Scientist: The target is an EthD domain-containing protein from Alphaproteobacteria: MPITLQVIYPASADASFDYDYYLDSHLPLVQEHWGEMIEGVEVAKGLASGPDVPPAYLVITTITFPDMETLDKAMGEAGGVIVDDVPNFTNVRPQILIGELIHG

The starting nanobody, numbered sequentially along the chain, is: EVQLVESGGGLVQPGGSLRLSCAASGFYFLLYPMSWVRQAPGKGLEWIGRIGILGTTDYNPSLKSLVTISRDNSKNTLYLQMNSLRAEDTATYYCARVLGGEEDPILGLNIWGQGTTVTVSS

Folding the sequences together gives this model.
Amino acid sequence: MPITLQVIYPASADASFDYDYYLDSHLPLVQEHWGEMIEGVEVAKGLASGPDVPPAYLVITTITFPDMETLDKAMGEAGGVIVDDVPNFTNVRPQILIGELIHG
Amino acid sequence: EVQLVESGGGLVQPGGSLRLSCAASGFYFLLYPMSWVRQAPGKGLEWIGRIGILGTTDYNPSLKSLVTISRDNSKNTLYLQMNSLRAEDTATYYCARVLGGEEDPILGLNIWGQGTTVTVSS
Repeated sequence: MPITLQVIYPASADASFDYDYYLDSHLPLVQEHWGEMIEGVEVAKGLASGPDVPPAYLVITTITFPDMETLDKAMGEAGGVIVDDVPNFTNVRPQILIGELIHG
Repeated sequence: EVQLVESGGGLVQPGGSLRLSCAASGFYFLLYPMSWVRQAPGKGLEWIGRIGILGTTDYNPSLKSLVTISRDNSKNTLYLQMNSLRAEDTATYYCARVLGGEEDPILGLNIWGQGTTVTVSS
């Protein structure tokens, strides 16, 4: 059963996010370390949370692993390297959801 | 600033048990795997084990029956439970944050605590 790691960056008045660094440096870092272990990566940039309502979240990234064992291995092998890169593109503290892909 | 502070060391009798704690601050603890390492007097570093972000543990086979690593992410605290202690378990015990990327589990550790000393003696 596939397992998802969702990394969620909440929006706020003082939040900053460097989208170019994220796409050009951070995601390649993820691919470098986890590419053979992950089934996919989807990145959504927030557009809105309603009519004339700014997005509640700047970015939501979903990384899909084949199982929990593979996710745990990925975090142990390079999780720290990837997490240490976060201040290079944002001052936002990410929220994490680990989920089971139950439809898709 | 990133800090790890061990506590709970002290004198314990052979056959006894001891629980060590490691308080983490200055980083997002729940996203990092964590490890325990020890160093007996006059000896090199000995890796004890690692705990992943979801609680999955991996232990040094020679110590597996004697130790249990756990974590409480709500308290930013790592634990080492030791049972059936012997004189050879006398050492300074360190917690460390796993960076990863190394086959040698000690070489993959980038932030270390100052250590807490355990003495097993009659």

Every structure and binding effect here comes from computed models of the complex, and none is measured.

The first substitution is L99D. In the binder's CDR3, Leu99 rests against the target's Gly80 and Val81 and makes backbone-to-backbone hydrogen bonds with both. What does L99D do to predicted binding?

Colleague: It weakens predicted binding, and the model no longer places the nanobody reliably. Aspartate keeps the backbone groups, so the likely problem is a charge where leucine offers a nonpolar surface. The starting design remains the parent, the best design so far, on which the next step builds.

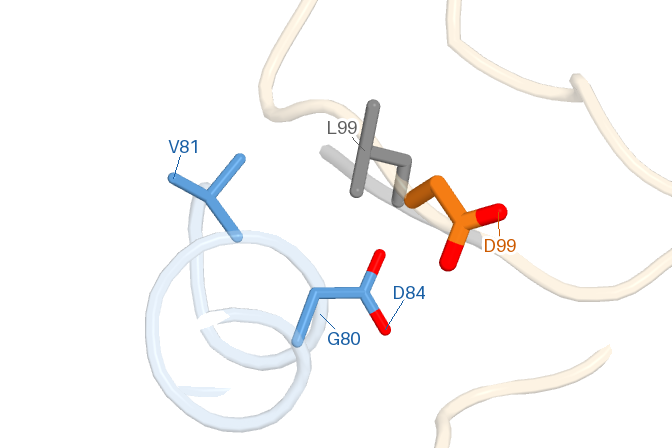
L99D is laid onto the parent's pose near target Gly80, Val81 and Asp84, with the old side chain gray, the new one orange and target residues blue. In every panel, a dashed line is a polar contact in that particular model; a bond that most other predictions lack is treated as absent in the text.

Scientist: Y28D replaces Tyr28 in CDR1, which lies against target Arg93 and Pro94 and hydrogen-bonds to the Pro94 backbone. Is predicted binding up, down or flat?

Colleague: Flat in the prediction, so the parent stays. Asp28 only grazes Arg93, which suggests that the ring and its hydrogen bond are dispensable here.

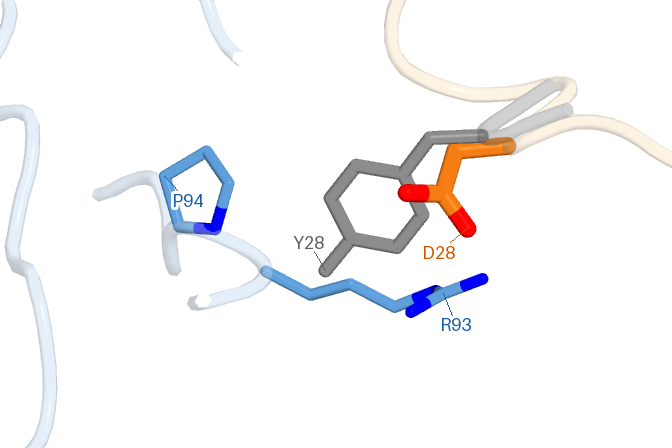
Y28D is shown with target Arg93 and Pro94.

Scientist: R50H changes Arg50 in CDR2, which just brushes target Gly76. True or false: the variant is predicted to bind less well than the parent.

Colleague: False; it is predicted to bind about as well, and is not kept. His50 has no consistent target contact, while binder Pro33 picks up target Met75. Arginine seems to contribute little in this parent.

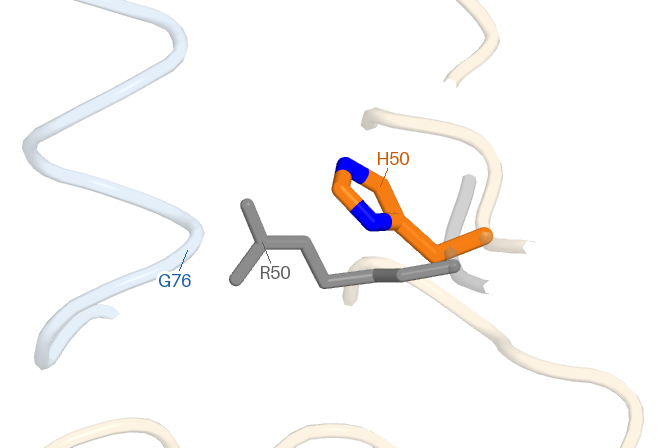
R50H is shown beside target Gly76.

Scientist: In CDR2, Thr56 hydrogen-bonds to Asp72 on a target helix. What does T56V do?

Colleague: Nothing notable; modelled binding holds steady and the parent is unchanged. Valine has a similar shape but no hydroxyl, and only skims Asp72, so that hydrogen bond is probably worth little.

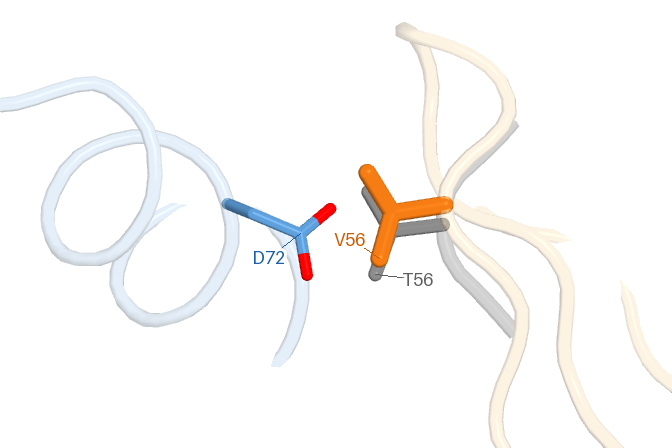
T56V is shown with target Asp72.

Scientist: Next come Y32I and T56E together. Tyr32 in CDR1 sits against target Gly80 and Val83 and hydrogen-bonds to Asp84, while binder Thr56 has its bond to target Asp72. Up, down or flat?

Colleague: Predicted binding goes down, with no dependable pose, and the pair is dropped. Isoleucine lacks the ring and hydroxyl, and glutamate may be repelled by Asp72. Either could be responsible.

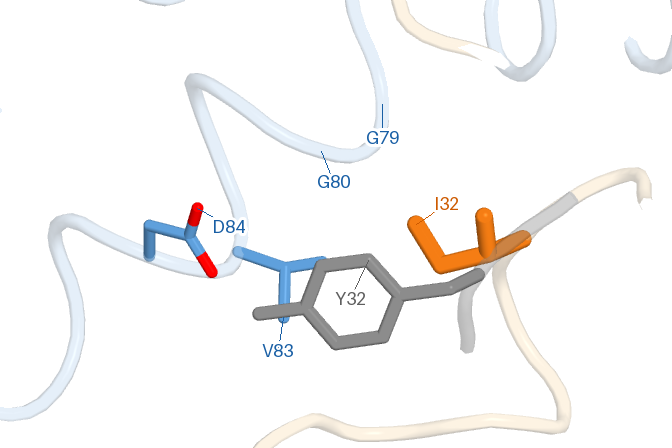
Y32I is shown with target Gly79, Gly80, Val83 and Asp84.

Scientist: Y28A removes the ring lying on target Arg93 and Pro94, and with it L54E replaces a CDR2 leucine touching target Met68 and Ile98. True or false: predicted binding falls below the parent's.

Colleague: True, it is expected to bind less well, and its placement becomes uncertain. A carboxylate seems a poor match for those nonpolar side chains, though this step cannot separate that from the alanine's effect. Neither is kept.

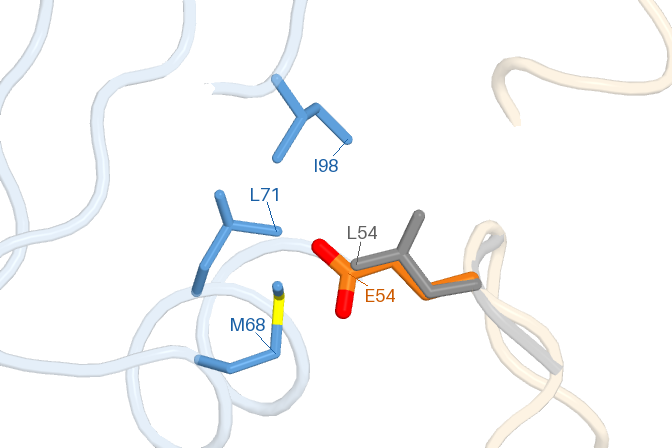
L54E is laid onto the parent's pose beside target Met68, Leu71 and Ile98.

Scientist: Y28I comes with G100L. Binder Tyr28 contacts target Arg93 and Pro94, and Gly100 in CDR3 lightly touches target Gly76, Glu77 and Ala78. What does the pair do?

Colleague: It weakens computed binding and leaves no trustworthy pose, so the parent stands. Leucine might crowd the target or restrict a loop that relies on glycine's flexibility, but the isoleucine could also contribute.

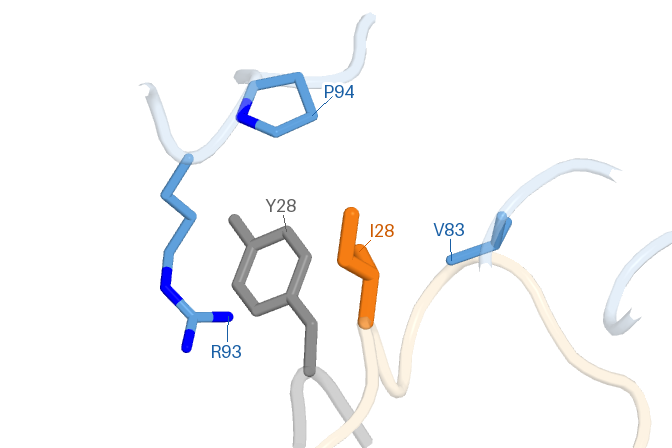
Y28I is shown with target Val83, Arg93 and Pro94.

Scientist: L99A trims the binder leucine that covers target Gly80 and Val81. Up, down or flat?

Colleague: Down, by prediction, with no settled pose, so leucine stays. Alanine adds no charge, so charge alone cannot explain both results at this position. Alanine and aspartate each give up nonpolar bulk, which may be what holds the backbone hydrogen bonds in register.

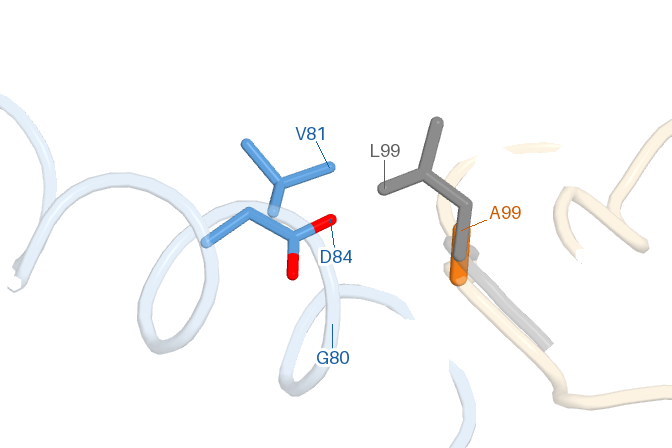
L99A is shown with target Gly80, Val81 and Asp84.

Scientist: Y28L and G100P replace the tyrosine on target Arg93 and Pro94 and the glycine near target Gly76 through Ala78. True or false: the modelled binding is poorer than the parent's.

Colleague: True, modelled binding is weaker, and no reliable complex emerges. Proline restricts the backbone and removes an amide hydrogen, which could distort CDR3, although its effect is not isolated from the leucine's. Both are discarded.

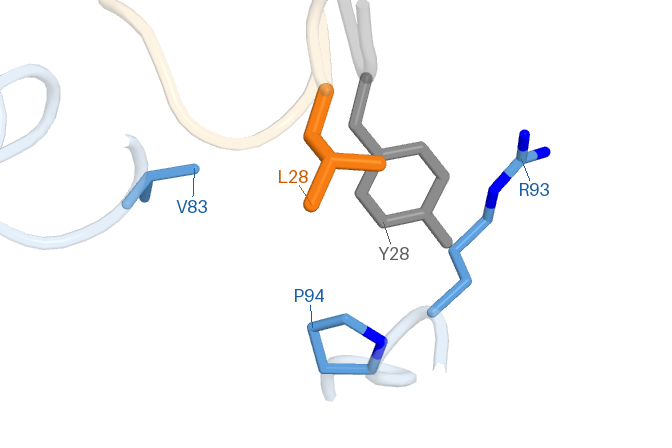
Y28L is shown with target Val83, Arg93 and Pro94.

Scientist: Val98 in CDR3 makes only glancing contact with target Gly76 and Gly80. What does V98I do?

Colleague: Predicted binding holds steady, and valine stays. Ile98 touches the same glycines just as lightly, while binder Pro33 gains contact with target Met75. The extra carbon apparently finds little to fill.

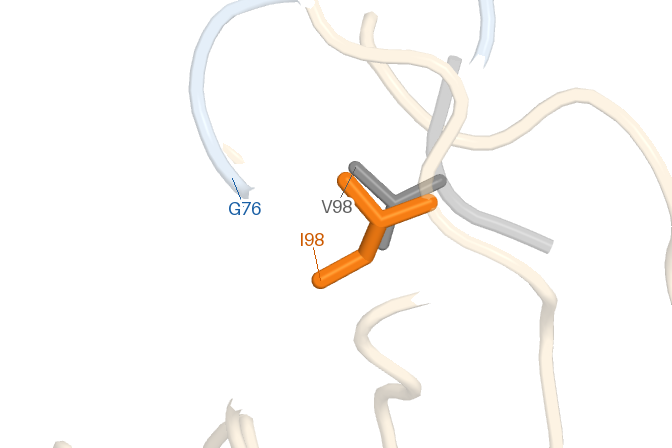
V98I is shown beside target Gly76.

Scientist: T56S shortens the threonine that hydrogen-bonds to target Asp72. Up, down or flat?

Colleague: Flat, as computed, and the parent is retained. Ser56 keeps the hydrogen bond. Taken with the valine result, this suggests that neither threonine's methyl nor its hydroxyl matters much individually.

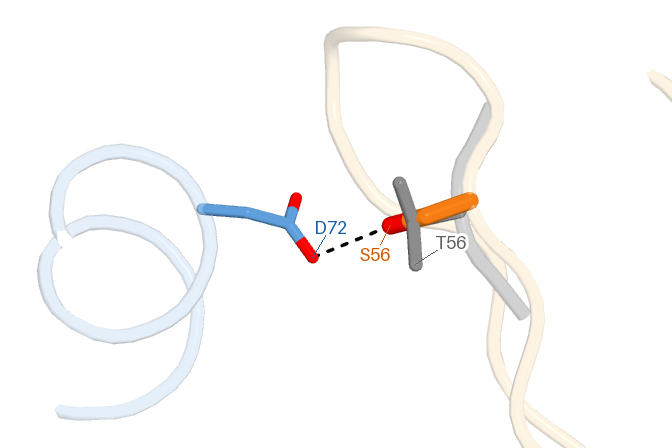
T56S is shown with target Asp72.

Scientist: V98N and G100L alter two light CDR3 contacts, the valine's with target Gly76 and Gly80 and the glycine's with target Gly76 through Ala78. True or false: predicted binding drops.

Colleague: True, it is predicted to bind less well, without a clear pose, and is set aside. Both pairs containing Leu100 fare badly, which casts suspicion on it, but a polar asparagine could also unsettle the loop.

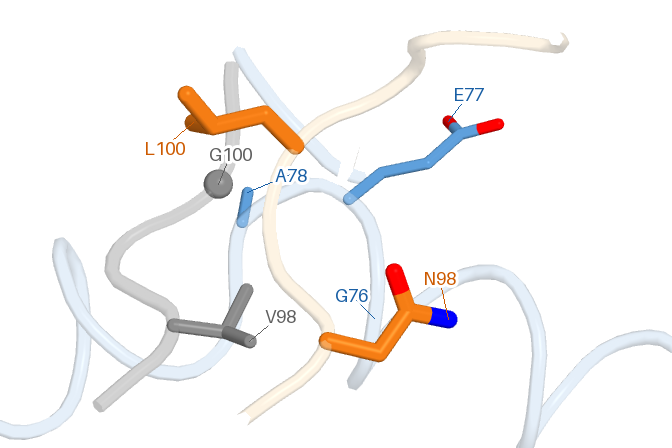
G100L and V98N are shown with target Gly76, Glu77 and Ala78.

Scientist: L99E and G100Y replace the leucine on target Gly80 and Val81 and the neighboring glycine that skims target Gly76 through Ala78. What do they do?

Colleague: They weaken predicted binding, and the model cannot position the binder with confidence. Losing Leu99 may be enough, given the single substitutions there, so this says little about tyrosine. The parent is still the starting design.

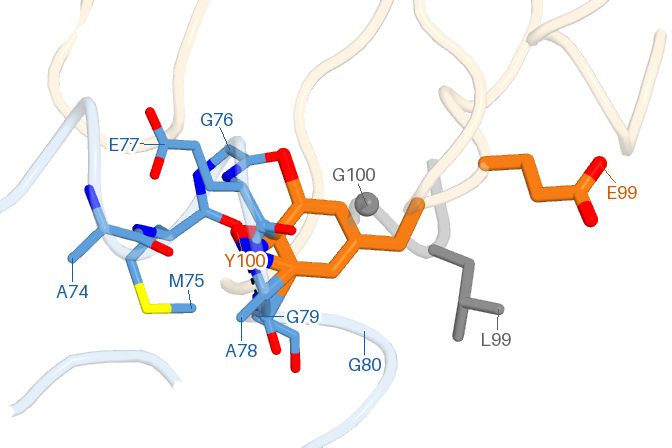
G100Y and L99E are shown with the target stretch from Ala74 to Gly80.

Scientist: P33H replaces Pro33 in CDR1, which rests on target Gly76. Up, down or flat?

Colleague: Up; predicted binding improves, and this variant becomes the parent. His33 keeps the Gly76 contact and also reaches target Asp72 and Met75. Glycine leaves room on a helix surface, and the larger ring probably uses it to span neighboring turns.

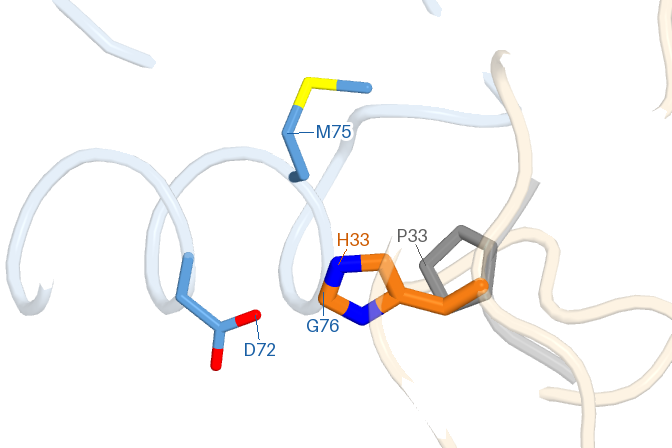
P33H is shown with target Asp72, Met75 and Gly76.

Scientist: On that parent come T56Y and G100H. Binder Thr56 now only grazes target Asp72, and binder Gly100 still brushes target Gly76 through Ala78. True or false: the variant is predicted to bind less well.

Colleague: False; it is predicted to bind far better, and both substitutions are carried forward. Tyr56 lies against target Met68, Glu69 and Asp72, His100 meets target Val81, and binder Leu54 gains target Leu71. The rings plausibly extend the interface at both ends of this helical surface, though neither can be credited alone. Glycine is evidently not required at position 100 in this background.

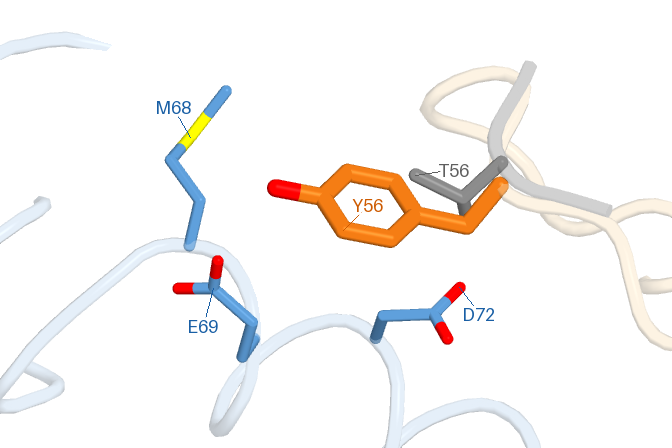
T56Y is shown with target Met68, Glu69 and Asp72.

Scientist: Binder Leu54 now nestles among target Met68, Leu71 and Ile98. What does L54N do?

Colleague: It greatly weakens predicted binding, leaving no reliable pose, so leucine stays. Asparagine is close in size but polar, and this nonpolar patch probably cannot repay the cost of stripping water from its amide. That also fits the earlier pair containing L54E.

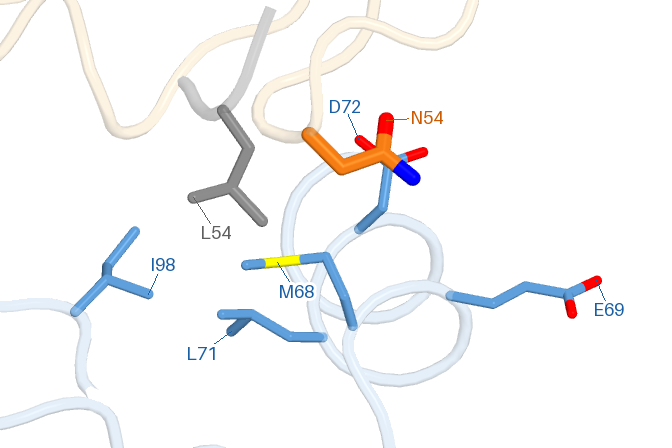
L54N is shown with target Met68, Glu69, Leu71, Asp72 and Ile98.

Scientist: L54F swaps that same leucine, against target Met68, Leu71 and Ile98, for an aromatic residue. Up, down or flat?

Colleague: Down in the prediction, though less sharply, and the parent stays. Phe54 keeps those partners and adds target Asp72. Elsewhere, binder Tyr28 and His33 gain hydrogen bonds to the backbones of target Pro94 and Asp72, respectively, and binder Leu31 reaches target Met75.

However, binder Arg50 loses a salt bridge that it makes with Asp72 in this parent, while binder Leu30 and Tyr56 lose target Ile96 and Met68, respectively. The bulkier ring may shift how the nanobody sits, so shape appears to matter along with hydrophobicity.

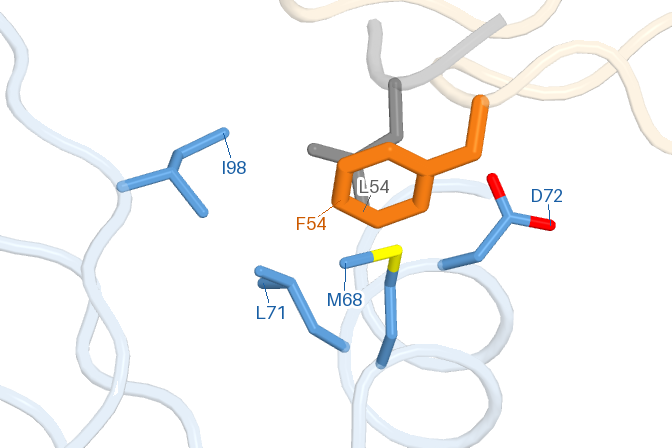
L54F is shown with target Met68, Leu71, Asp72 and Ile98.

Scientist: L30E replaces Leu30 in CDR1, which leans on Ile96 in a target strand. True or false: predicted binding falls short of the parent's.

Colleague: False; it is predicted to bind better, and becomes the parent. Glu30 forms a salt bridge with Arg93 in a target loop. That charge pairing seems to outweigh losing both the leucine's contact and the one between binder Tyr56 and target Met68.

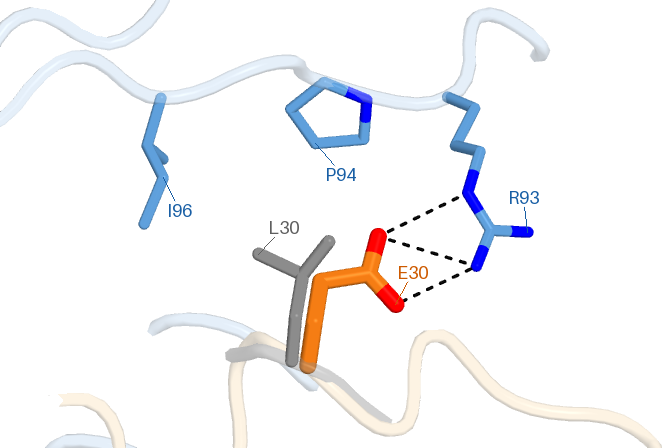
L30E is shown with target Arg93, Pro94 and Ile96.

Scientist: E30Y replaces the glutamate paired with target Arg93. What does it do?

Colleague: Nothing notable; computed binding is about the same, so glutamate stays. Tyr30 lies along Arg93 and hydrogen-bonds to the target's Pro94 backbone, while binder Tyr56 regains target Met68. These contacts probably make up for the salt bridge.

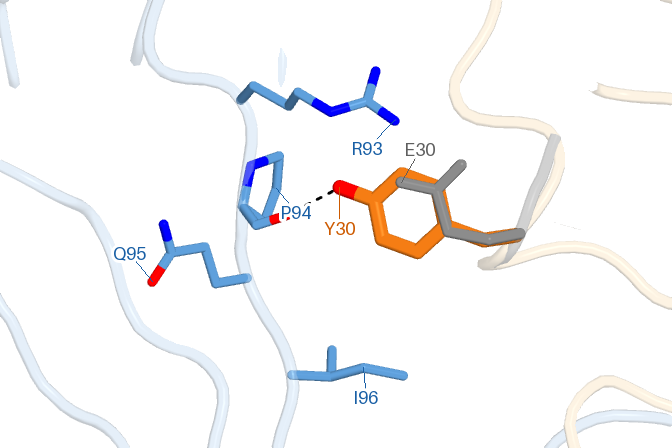
E30Y is shown with target Arg93, Pro94, Gln95 and Ile96.

Scientist: Which design is best overall?

Colleague: The one carrying L30E, P33H, T56Y and G100H. It is predicted to bind far better than the start, with a confidently modelled interface: EVQLVESGGGLVQPGGSLRLSCAASGFYFELYHMSWVRQAPGKGLEWIGRIGILGYTDYNPSLKSLVTISRDNSKNTLYLQMNSLRAEDTATYYCARVLHGEEDPILGLNIWGQGTTVTVSS

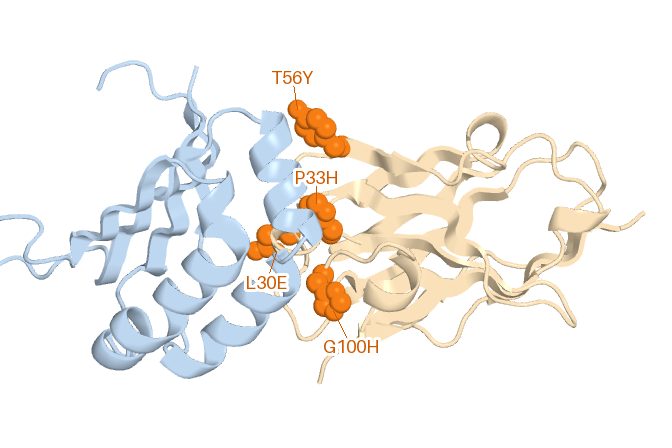
The final complex has the target in pale blue and the binder in pale orange, with side chains that differ from the start as orange spheres.

Scientist: What does this target want from a binder?

Colleague: The predictions favor two leucine anchors: Leu54 against target Leu71 and Ile98, and Leu99 against target Gly80 and Val81, with its backbone hydrogen bonds. Around them, they favor His33 across target Asp72, Met75 and Gly76, and the combination of Tyr56 on target Asp72 with His100 on Val81. Position 30 does best engaging target Arg93, with glutamate or tyrosine.

The final model also pairs binder Arg50 with target Asp72, and binder Tyr32 and Arg97 with target Asp84, although no step isolates the worth of those contacts. In the starting design, Y28D, R50H, T56V, T56S and V98I each make little predicted difference.

The predictions argue against a polar residue or a bulky phenylalanine at binder position 54, and against shrinking Leu99 or making it acidic. They favor negative charge where it faces Arg93, and well-fitted nonpolar side chains at the two anchors.